Designing a minibinder against a bacterial lipocalin-like domain

The binder covers a surface of beta strands and neighbouring loops on its target, a bacterial lipocalin-like domain-containing protein. This surface mixes aromatic and aliphatic side chains with polar and charged ones.

Target sequence: MTSLQITDSKGKKADVPYSGQVIFSQSGTLSVQAMDPDPAAKPTTYTANGYEAYFGPVAIDEEKSTFTITVESSLVRDLIGQELQRVFEVAGDQLVITPVDPKEGWRVTYERL

Starting binder, 82 residues: GLSAEQQKKFEEIIKAAEEAIAEAKKEGEDLSDETLLKLQKAGRDSEQFLNKNKDKLSEAQKAKLEKVKDELLALIPPYPPQ

The two are predicted to dock like this:
Amino acid sequence: MTSLQITDSKGKKADVPYSGQVIFSQSGTLSVQAMDPDPAAKPTTYTANGYEAYFGPVAIDEEKSTFTITVESSLVRDLIGQELQRVFEVAGDQLVITPVDPKEGWRVTYERL
Amino acid sequence: GLSAEQQKKFEEIIKAAEEAIAEAKKEGEDLSDETLLKLQKAGRDSEQFLNKNKDKLSEAQKAKLEKVKDELLALIPPYPPQ
Repeated sequence: MTSLQITDSKGKKADVPYSGQVIFSQSGTLSVQAMDPDPAAKPTTYTANGYEAYFGPVAIDEEKSTFTITVESSLVRDLIGQELQRVFEVAGDQLVITPVDPKEGWRVTYERL
Repeated sequence: GLSAEQQKKFEEIIKAAEEAIAEAKKEGEDLSDETLLKLQKAGRDSEQFLNKNKDKLSEAQKAKLEKVKDELLALIPPYPPQ
């Protein structure tokens, strides 16, 4: 992950230096690892101690430019069994991932390794 | 329309969202971890229910889910689900 952009409630944008990797396997799975740089990061429904880690089968819809992961294994156990859908865009060596509902206000850019 | 089981789940999701919103408004700007997690969970449950049942929801039910989603998003500090 090269960068994360978030939009606050006032419409202001900020870059957060999140680190991480996303891997789409040839066997049809998605694996995610990402870390909040704040050593005092509060828990979220995706993270424990600032870290997010999960994988599972992924379905890609190129027509809609979406993918959906069914979470099989996760650091935060409450995610197991959930279907997480994301919008994606590939531009050169960059993969941009955004939420289906843009009001969630986040945008993640990964660079190809 | 929704089945009886789906209707019960719809009502539970709305109730949980409304309770989390009310708790957050009492706490103000420094939300406890417990309240923040409730808001985030309610938001994800609302979105997943809307996406899974879109064709079976009435316009009023869709509007209610969207309303609680918007209220939840306004209370949650931005954080990146990956």

The binder meets the target mainly through its second and third helices and its C-terminal tail. Every structure and binding outcome here is a computed prediction, and none is measured. Each mutant is made from the best design so far and compared with it, and its changes are carried forward only where stated.

1. Binder Lys69, in helix 3, forms a salt bridge with target Asp101. Binder Gln82, ending the tail, touches target Val108 and makes backbone hydrogen bonds to target Glu52 and Tyr54. Is predicted binding lower or higher after K69L+Q82N? Result: Lower. No reliable bound arrangement emerges, so the two effects cannot be separated.

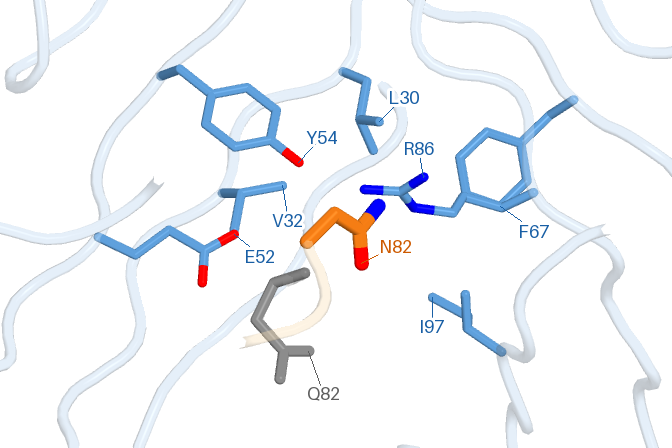
Q82N near target Glu52, Tyr54 and Phe67, with the old side chain gray, the new one orange and target residues blue. Throughout, dashed lines are the polar contacts of just the one model drawn; a bond that most other predictions lack is treated as absent in the text.

2. Binder Asn48 would replace a helix 2 glutamine that contacts target Gln82 and the Glu83 backbone, while binder Pro81 rests on target Tyr46 and Trp106. What happens to binding with Q48N+P81G? Result: Predicted binding improves, and both changes are kept. Asn48 hydrogen-bonds to target Gln82, and the Gly81 backbone to target Arg86. Glycine's flexibility may let the tail settle, though either change could be responsible.

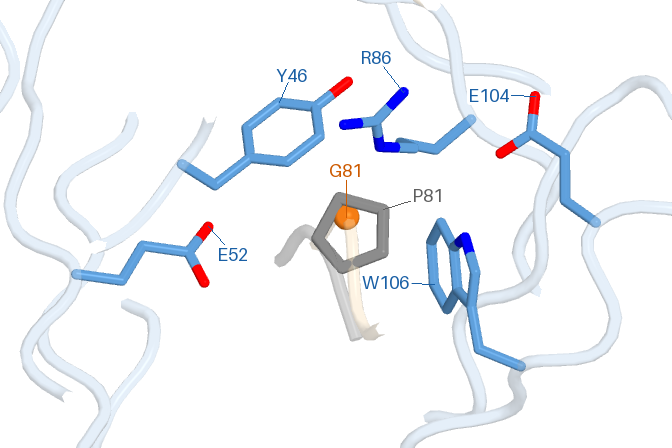
P81G beside target Tyr46, Arg86 and Trp106.

3. In helix 2, binder Leu37 touches target Thr44, and binder Lys52 pairs with target Glu83. If we swap in L37K+K52D, does the binder hold on differently? Result: Yes, its predicted hold is far weaker. Its placement becomes uncertain. Putting an acid opposite a glutamate plausibly hurts, as may losing the nonpolar leucine.

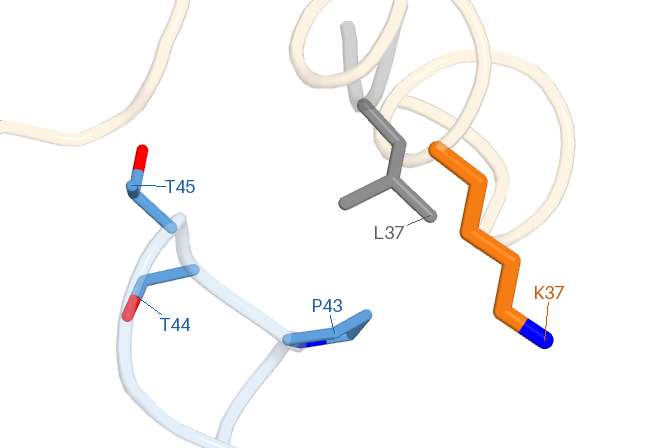
L37K beside target Pro43, Thr44 and Thr45.

4. Binder Pro80 lies against target Leu4 and Tyr18, and binder Gly81 bonds to target Arg86. How would you describe the impact of P80D+G81P? Result: Negative, as modelled. Asp80 finds no lasting partner, and Pro81 only grazes target Glu52. A charge probably suits this nonpolar patch poorly, and proline may restrict the tail.

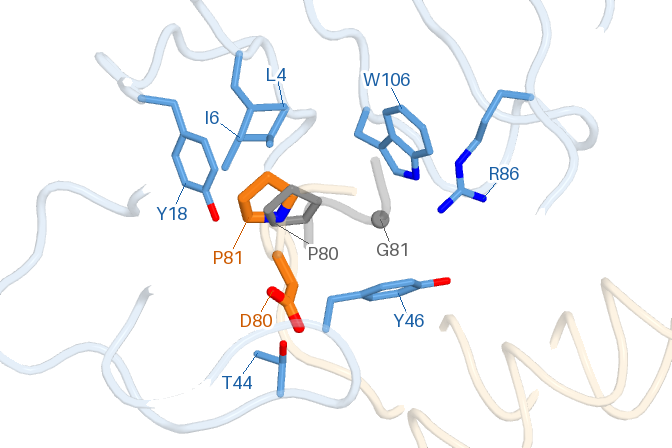
P80D+G81P near target Leu4, Tyr18 and Arg86.

5. Binder Lys69 still forms its salt bridge with target Asp101. Is predicted binding lower or higher after K69L alone? Result: Neither; essentially the same, and the change is not kept. Leu69 hardly reaches the aspartate, but binder Glu47 and Glu66 no longer sit near it either, perhaps offsetting the lost attraction. This points toward Q82N as the trouble in mutant 1, although the background differs.

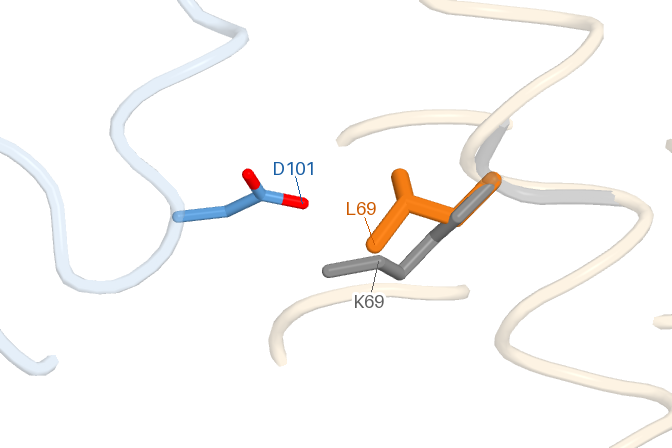
K69L opposite target Asp101.

6. Binder Glu47, in helix 2, sits near the like charges of target Asp101 and Glu104, while binder Gly81 bonds to target Arg86. What happens with E47Y+G81F? Result: Predicted binding deteriorates sharply. The complex has no dependable arrangement to inspect, though either new ring might crowd the interface.

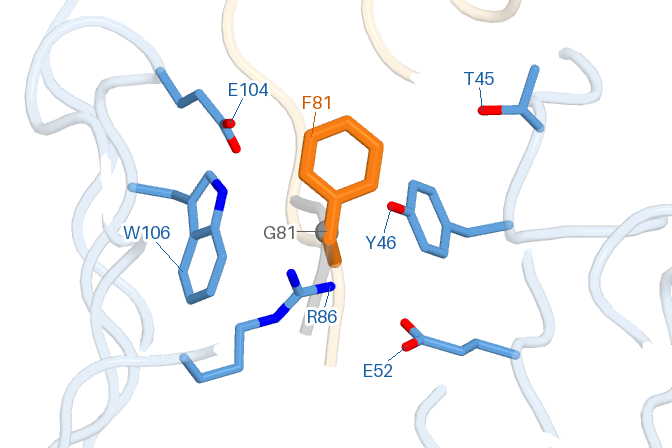
G81F near target Tyr46, Arg86 and Trp106.

7. Binder Arg44, in helix 2, touches target Thr45, Tyr46 and Leu79, bonds to that threonine's backbone and pairs with target Asp78. Does R44M alter the binder's hold? Result: Yes, it is predicted to loosen. Met44 lies against target Leu79, Gln82 and Leu84, and binder Lys41 also loses its bridge to target Asp78. Packing alone apparently cannot replace arginine's polar interactions.

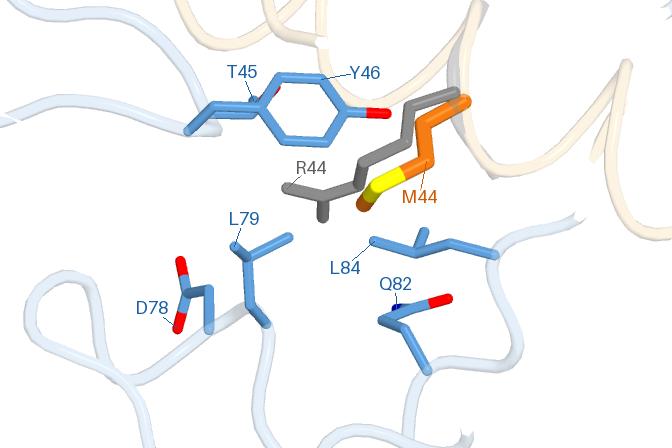
R44M among target Thr45, Asp78, Leu79 and Leu84.

8. Binder Tyr79, in the tail, touches target Thr44 and Tyr46 and hydrogen-bonds to target Thr45; binder Gly81 bonds to target Arg86. What is the impact of Y79R+G81N? Result: Negative, by prediction. Neither new residue keeps a stable contact, suggesting that the ring, the glycine or both help seat the tail.

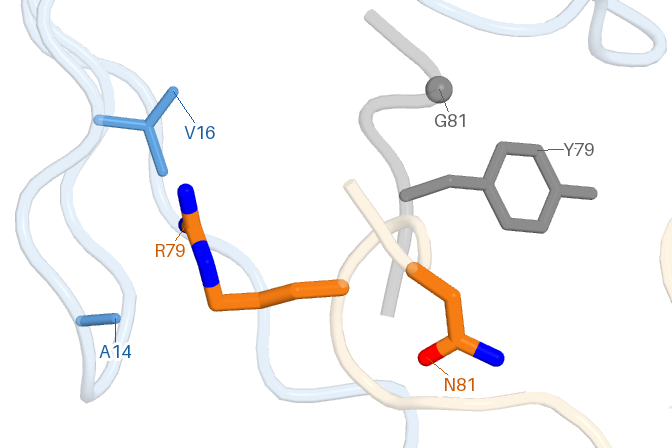
Y79R+G81N near target Ala14 and Val16, with the old binder laid onto the new pose.

9. Binder Pro80 rests on target Leu4 and Tyr18. Is predicted binding lower or higher after P80L? Result: Lower. Leucine reaches the same two residues, but binder Pro78 leaves target Gly105. Proline may therefore matter for shaping the tail as well as for its nonpolar surface.

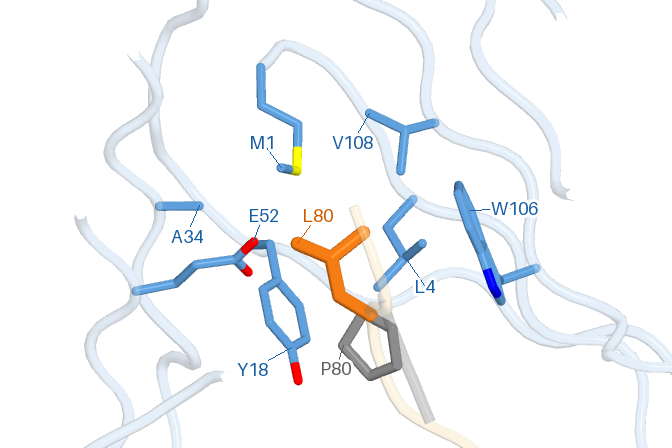
P80L beside target Leu4, Tyr18 and Trp106.

10. Binder Arg44 engages target Thr45, Tyr46, Asp78 and Leu79. Binder Gln82 now touches target Trp106 and Val108 and bonds to target Tyr54 and Tyr110. What happens with R44K+Q82F? Result: Binding is expected to deteriorate. The binder cannot be placed reliably, so contacts offer no explanation. Lysine keeps arginine's charge but lacks its flat, multiply bonding head, while phenylalanine adds rigid bulk.

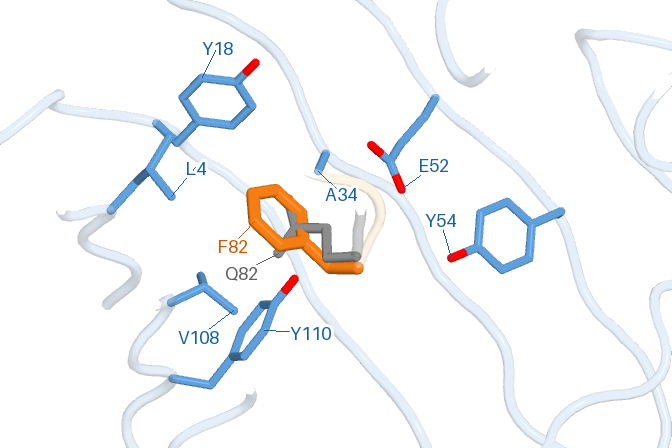
Q82F near target Tyr54, Val108 and Tyr110.

11. Binder Lys52 pairs with target Glu83. Binder Asp70, in helix 3, pairs with target Lys103 and lies near target Asp101. If we swap in K52Q+D70Y, does the hold differ? Result: Yes, it is predicted to weaken greatly. No clear docking remains. Removing two salt bridges together is a plausible cause, but their shares are unknown.

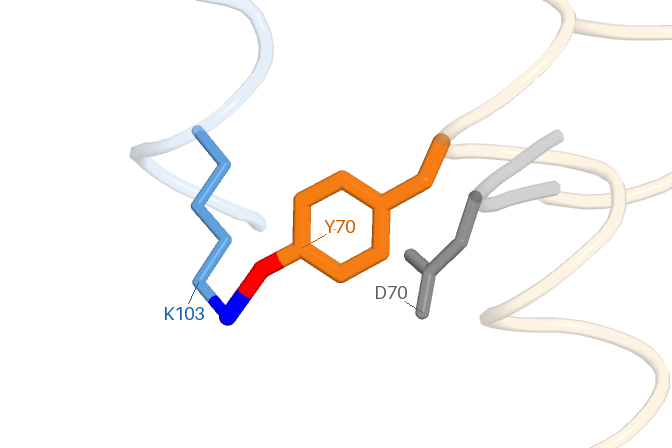
D70Y opposite target Lys103.

12. Binder Gln82 lies on target Trp106 and Val108, with hydrogen bonds to target Tyr54 and Tyr110. How would you describe the impact of Q82L? Result: Positive, as modelled, and the change is kept. Leu82 nestles among target Leu30, Tyr54, Phe67 and Ile97, while its backbone bonds to target Glu52 and Tyr54. The gain probably comes from burying a nonpolar side chain in this hydrophobic pocket on the strands.

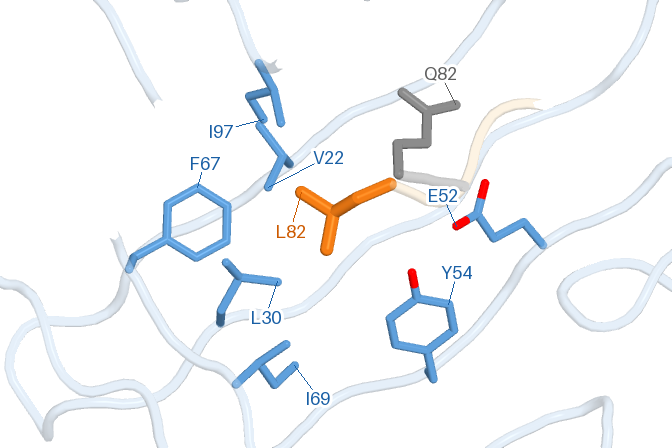
Q82L among target Leu30, Tyr54, Phe67 and Ile97.

13. Binder Pro78 touches target Ile6 and Gly105. Binder Tyr79 lies along target Thr44 to Tyr46, its backbone bonded to target Trp106. Is predicted binding lower or higher after P78S+Y79W? Result: Much lower. Ser78 has no consistent contact, Trp79 shifts toward target Leu4, Val16 and Tyr18, and binder Leu82 stops packing against target Tyr54. The tail seems to be pulled out of position.

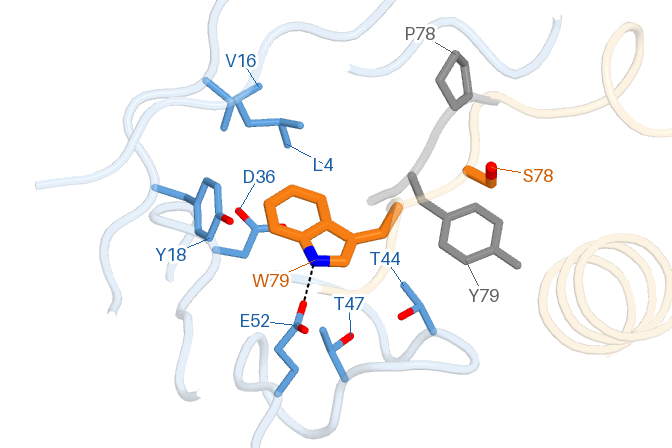
P78S+Y79W near target Leu4, Val16, Tyr18 and Thr44.

14. Binder Glu47 faces target Asp101 and Glu104, and binder Tyr79 lies along target Thr44 to Tyr46. What happens with E47S+Y79F? Result: Predicted binding improves, and both changes are kept. Ser47 hydrogen-bonds to target Glu104, which also gains a salt bridge from binder Lys69. Phe79 stays against target Thr45 and Tyr46 without a hydroxyl. Relief of charge repulsion is a likely contributor, but neither change is tested alone.

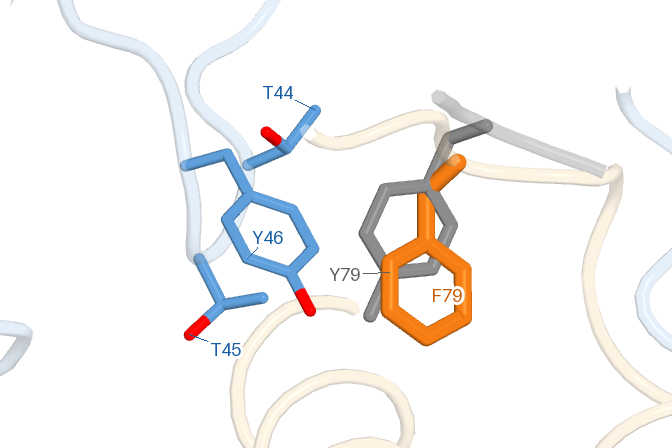
Y79F beside target Thr44, Thr45 and Tyr46.

15. Binder Pro80 now touches target Leu4 and Trp106, and binder Gly81 still bonds to target Arg86. Does the binder hold on differently with P80Y+G81Y? Result: Yes, its modelled hold is far weaker. Both rings find aromatic partners, including target Trp106, but the Arg86 bond goes and helix 2 loses contacts with target Pro43 and Thr45. Extra bulk in the tail may unseat the helix.

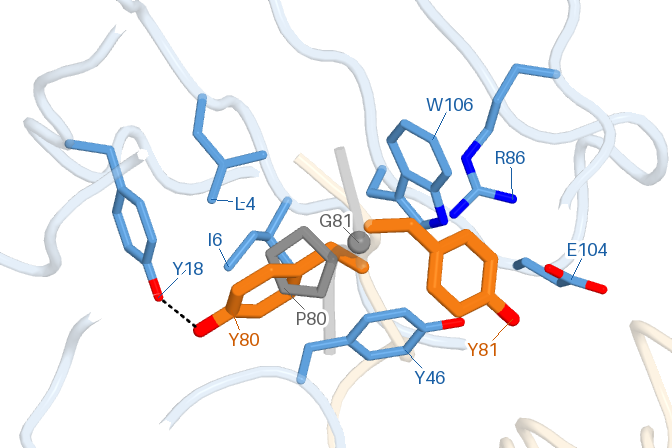
P80Y+G81Y among target Leu4, Tyr18, Tyr46 and Trp106.

16. Binder Phe79 rests on target Thr45 and Tyr46, and binder Gly81 bonds to target Arg86. What is the impact of F79Y+G81P? Result: Strongly negative, by prediction. Tyr79 touches only target Thr44. Pro81 presses against target Tyr46, Tyr54, Arg86 and Trp106 but lacks the backbone bond, and helix 2 again loses contacts. Added packing apparently does not compensate.

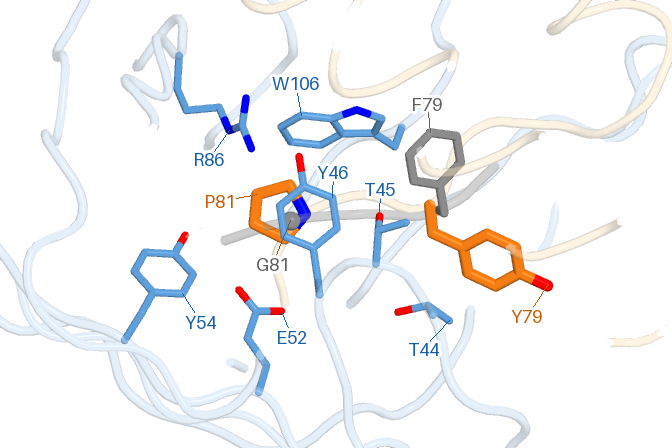
F79Y+G81P near target Thr44, Tyr46, Arg86 and Trp106.

17. Binder Leu73, in helix 3, lies against target Lys103 and Glu104, while binder Leu82 fills the hydrophobic pocket. Is predicted binding lower or higher after L73H+L82H? Result: Much lower. His73 bonds to the backbones of target Ser9 and Lys103. His82 leaves the pocket for target Tyr18, Ala34, Glu52 and Val108. A polar ring probably suits the pocket poorly, though either change may contribute.

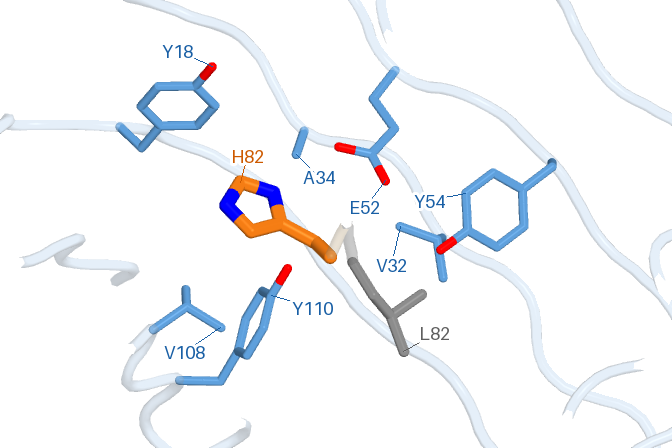
L82H near target Tyr18, Ala34, Glu52 and Val108.

18. Binder Gly81 meets target Arg86 through its backbone. What happens when the binder carries G81K alone? Result: Predicted binding deteriorates sharply. Lys81 touches target Tyr46 and Trp106 and pairs with target Glu104, yet the Arg86 bond disappears. Binder Leu37, Arg44 and Lys69 each lose a contact too, suggesting that a side chain here disturbs the seating of the whole binder.

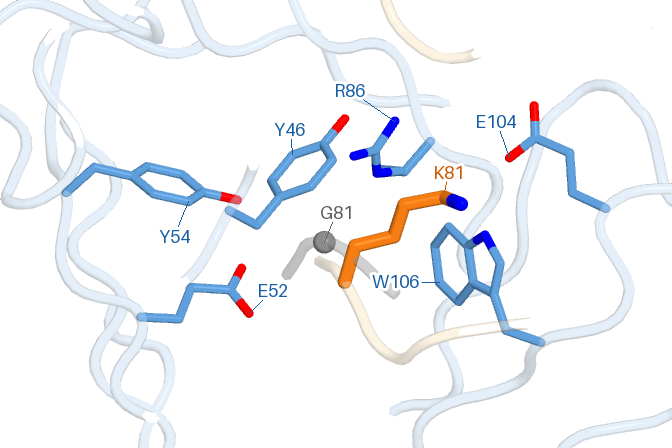
G81K among target Tyr46, Arg86, Glu104 and Trp106.

19. Binder Leu37 touches target Pro43 and Thr44, and binder Lys69 bridges target Asp101 and Glu104. If we swap in L37F+K69Y, does the hold differ? Result: Yes, it is expected to be far weaker. Phe37 reaches target Thr44, Thr45 and Asp78, while binder Arg44 loses target Thr45. Tyr69 hydrogen-bonds to target Glu104 but cannot form salt bridges. A shifted helix 2, the lost charge or both may be responsible.

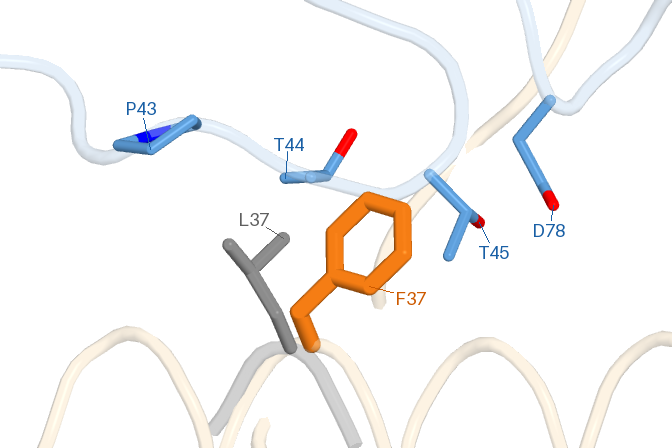
L37F beside target Pro43, Thr44, Thr45 and Asp78.

The best design overall is mutant 14, which carries E47S+Q48N+Y79F+P81G+Q82L. It is predicted to bind far better than the start, and its interface is modelled with confidence.

Final sequence: GLSAEQQKKFEEIIKAAEEAIAEAKKEGEDLSDETLLKLQKAGRDSSNFLNKNKDKLSEAQKAKLEKVKDELLALIPPFPGL

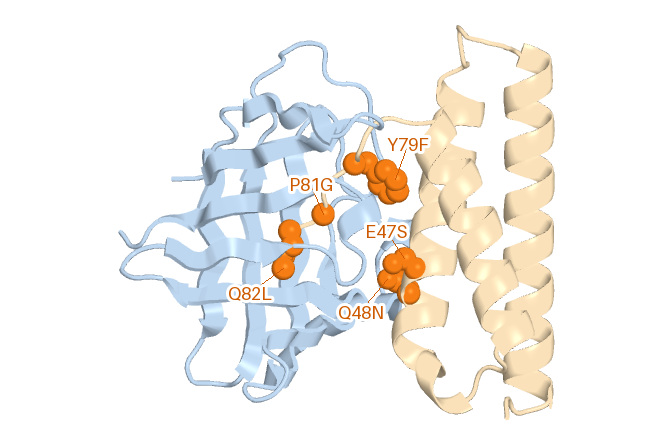
The final complex, with the target pale blue, the binder pale orange and side chains that differ from the start as orange spheres.

What does this target want? In the binder's tail, the predictions favor leucine at 82, buried among target Leu30, Val32, Tyr54, Phe67 and Ile97, and glycine at 81, with its backbone bonded to target Arg86. Single changes support both, as well as proline at 80. Proline at 78 and phenylalanine at 79 complete the favored tail, though their evidence comes from paired changes.

Along helix 2, the predictions favor arginine at 44, engaging target Thr45, Tyr46 and Asp78. With less certainty, they favor leucine at 37, small neutral hydrogen-bonding residues at 47 and 48, and lysine at 52 opposite target Glu83. In helix 3, binder Lys69, Asp70 and Leu73 complement target Asp101, Lys103 and Glu104, although the lysine at 69 appears dispensable in an earlier design.

The predictions argue against a side chain at binder position 81, polar or charged replacements in the tail, larger rings along the interface, and removing several salt bridges at once. They favor new contacts that leave the tail and both helices seated together.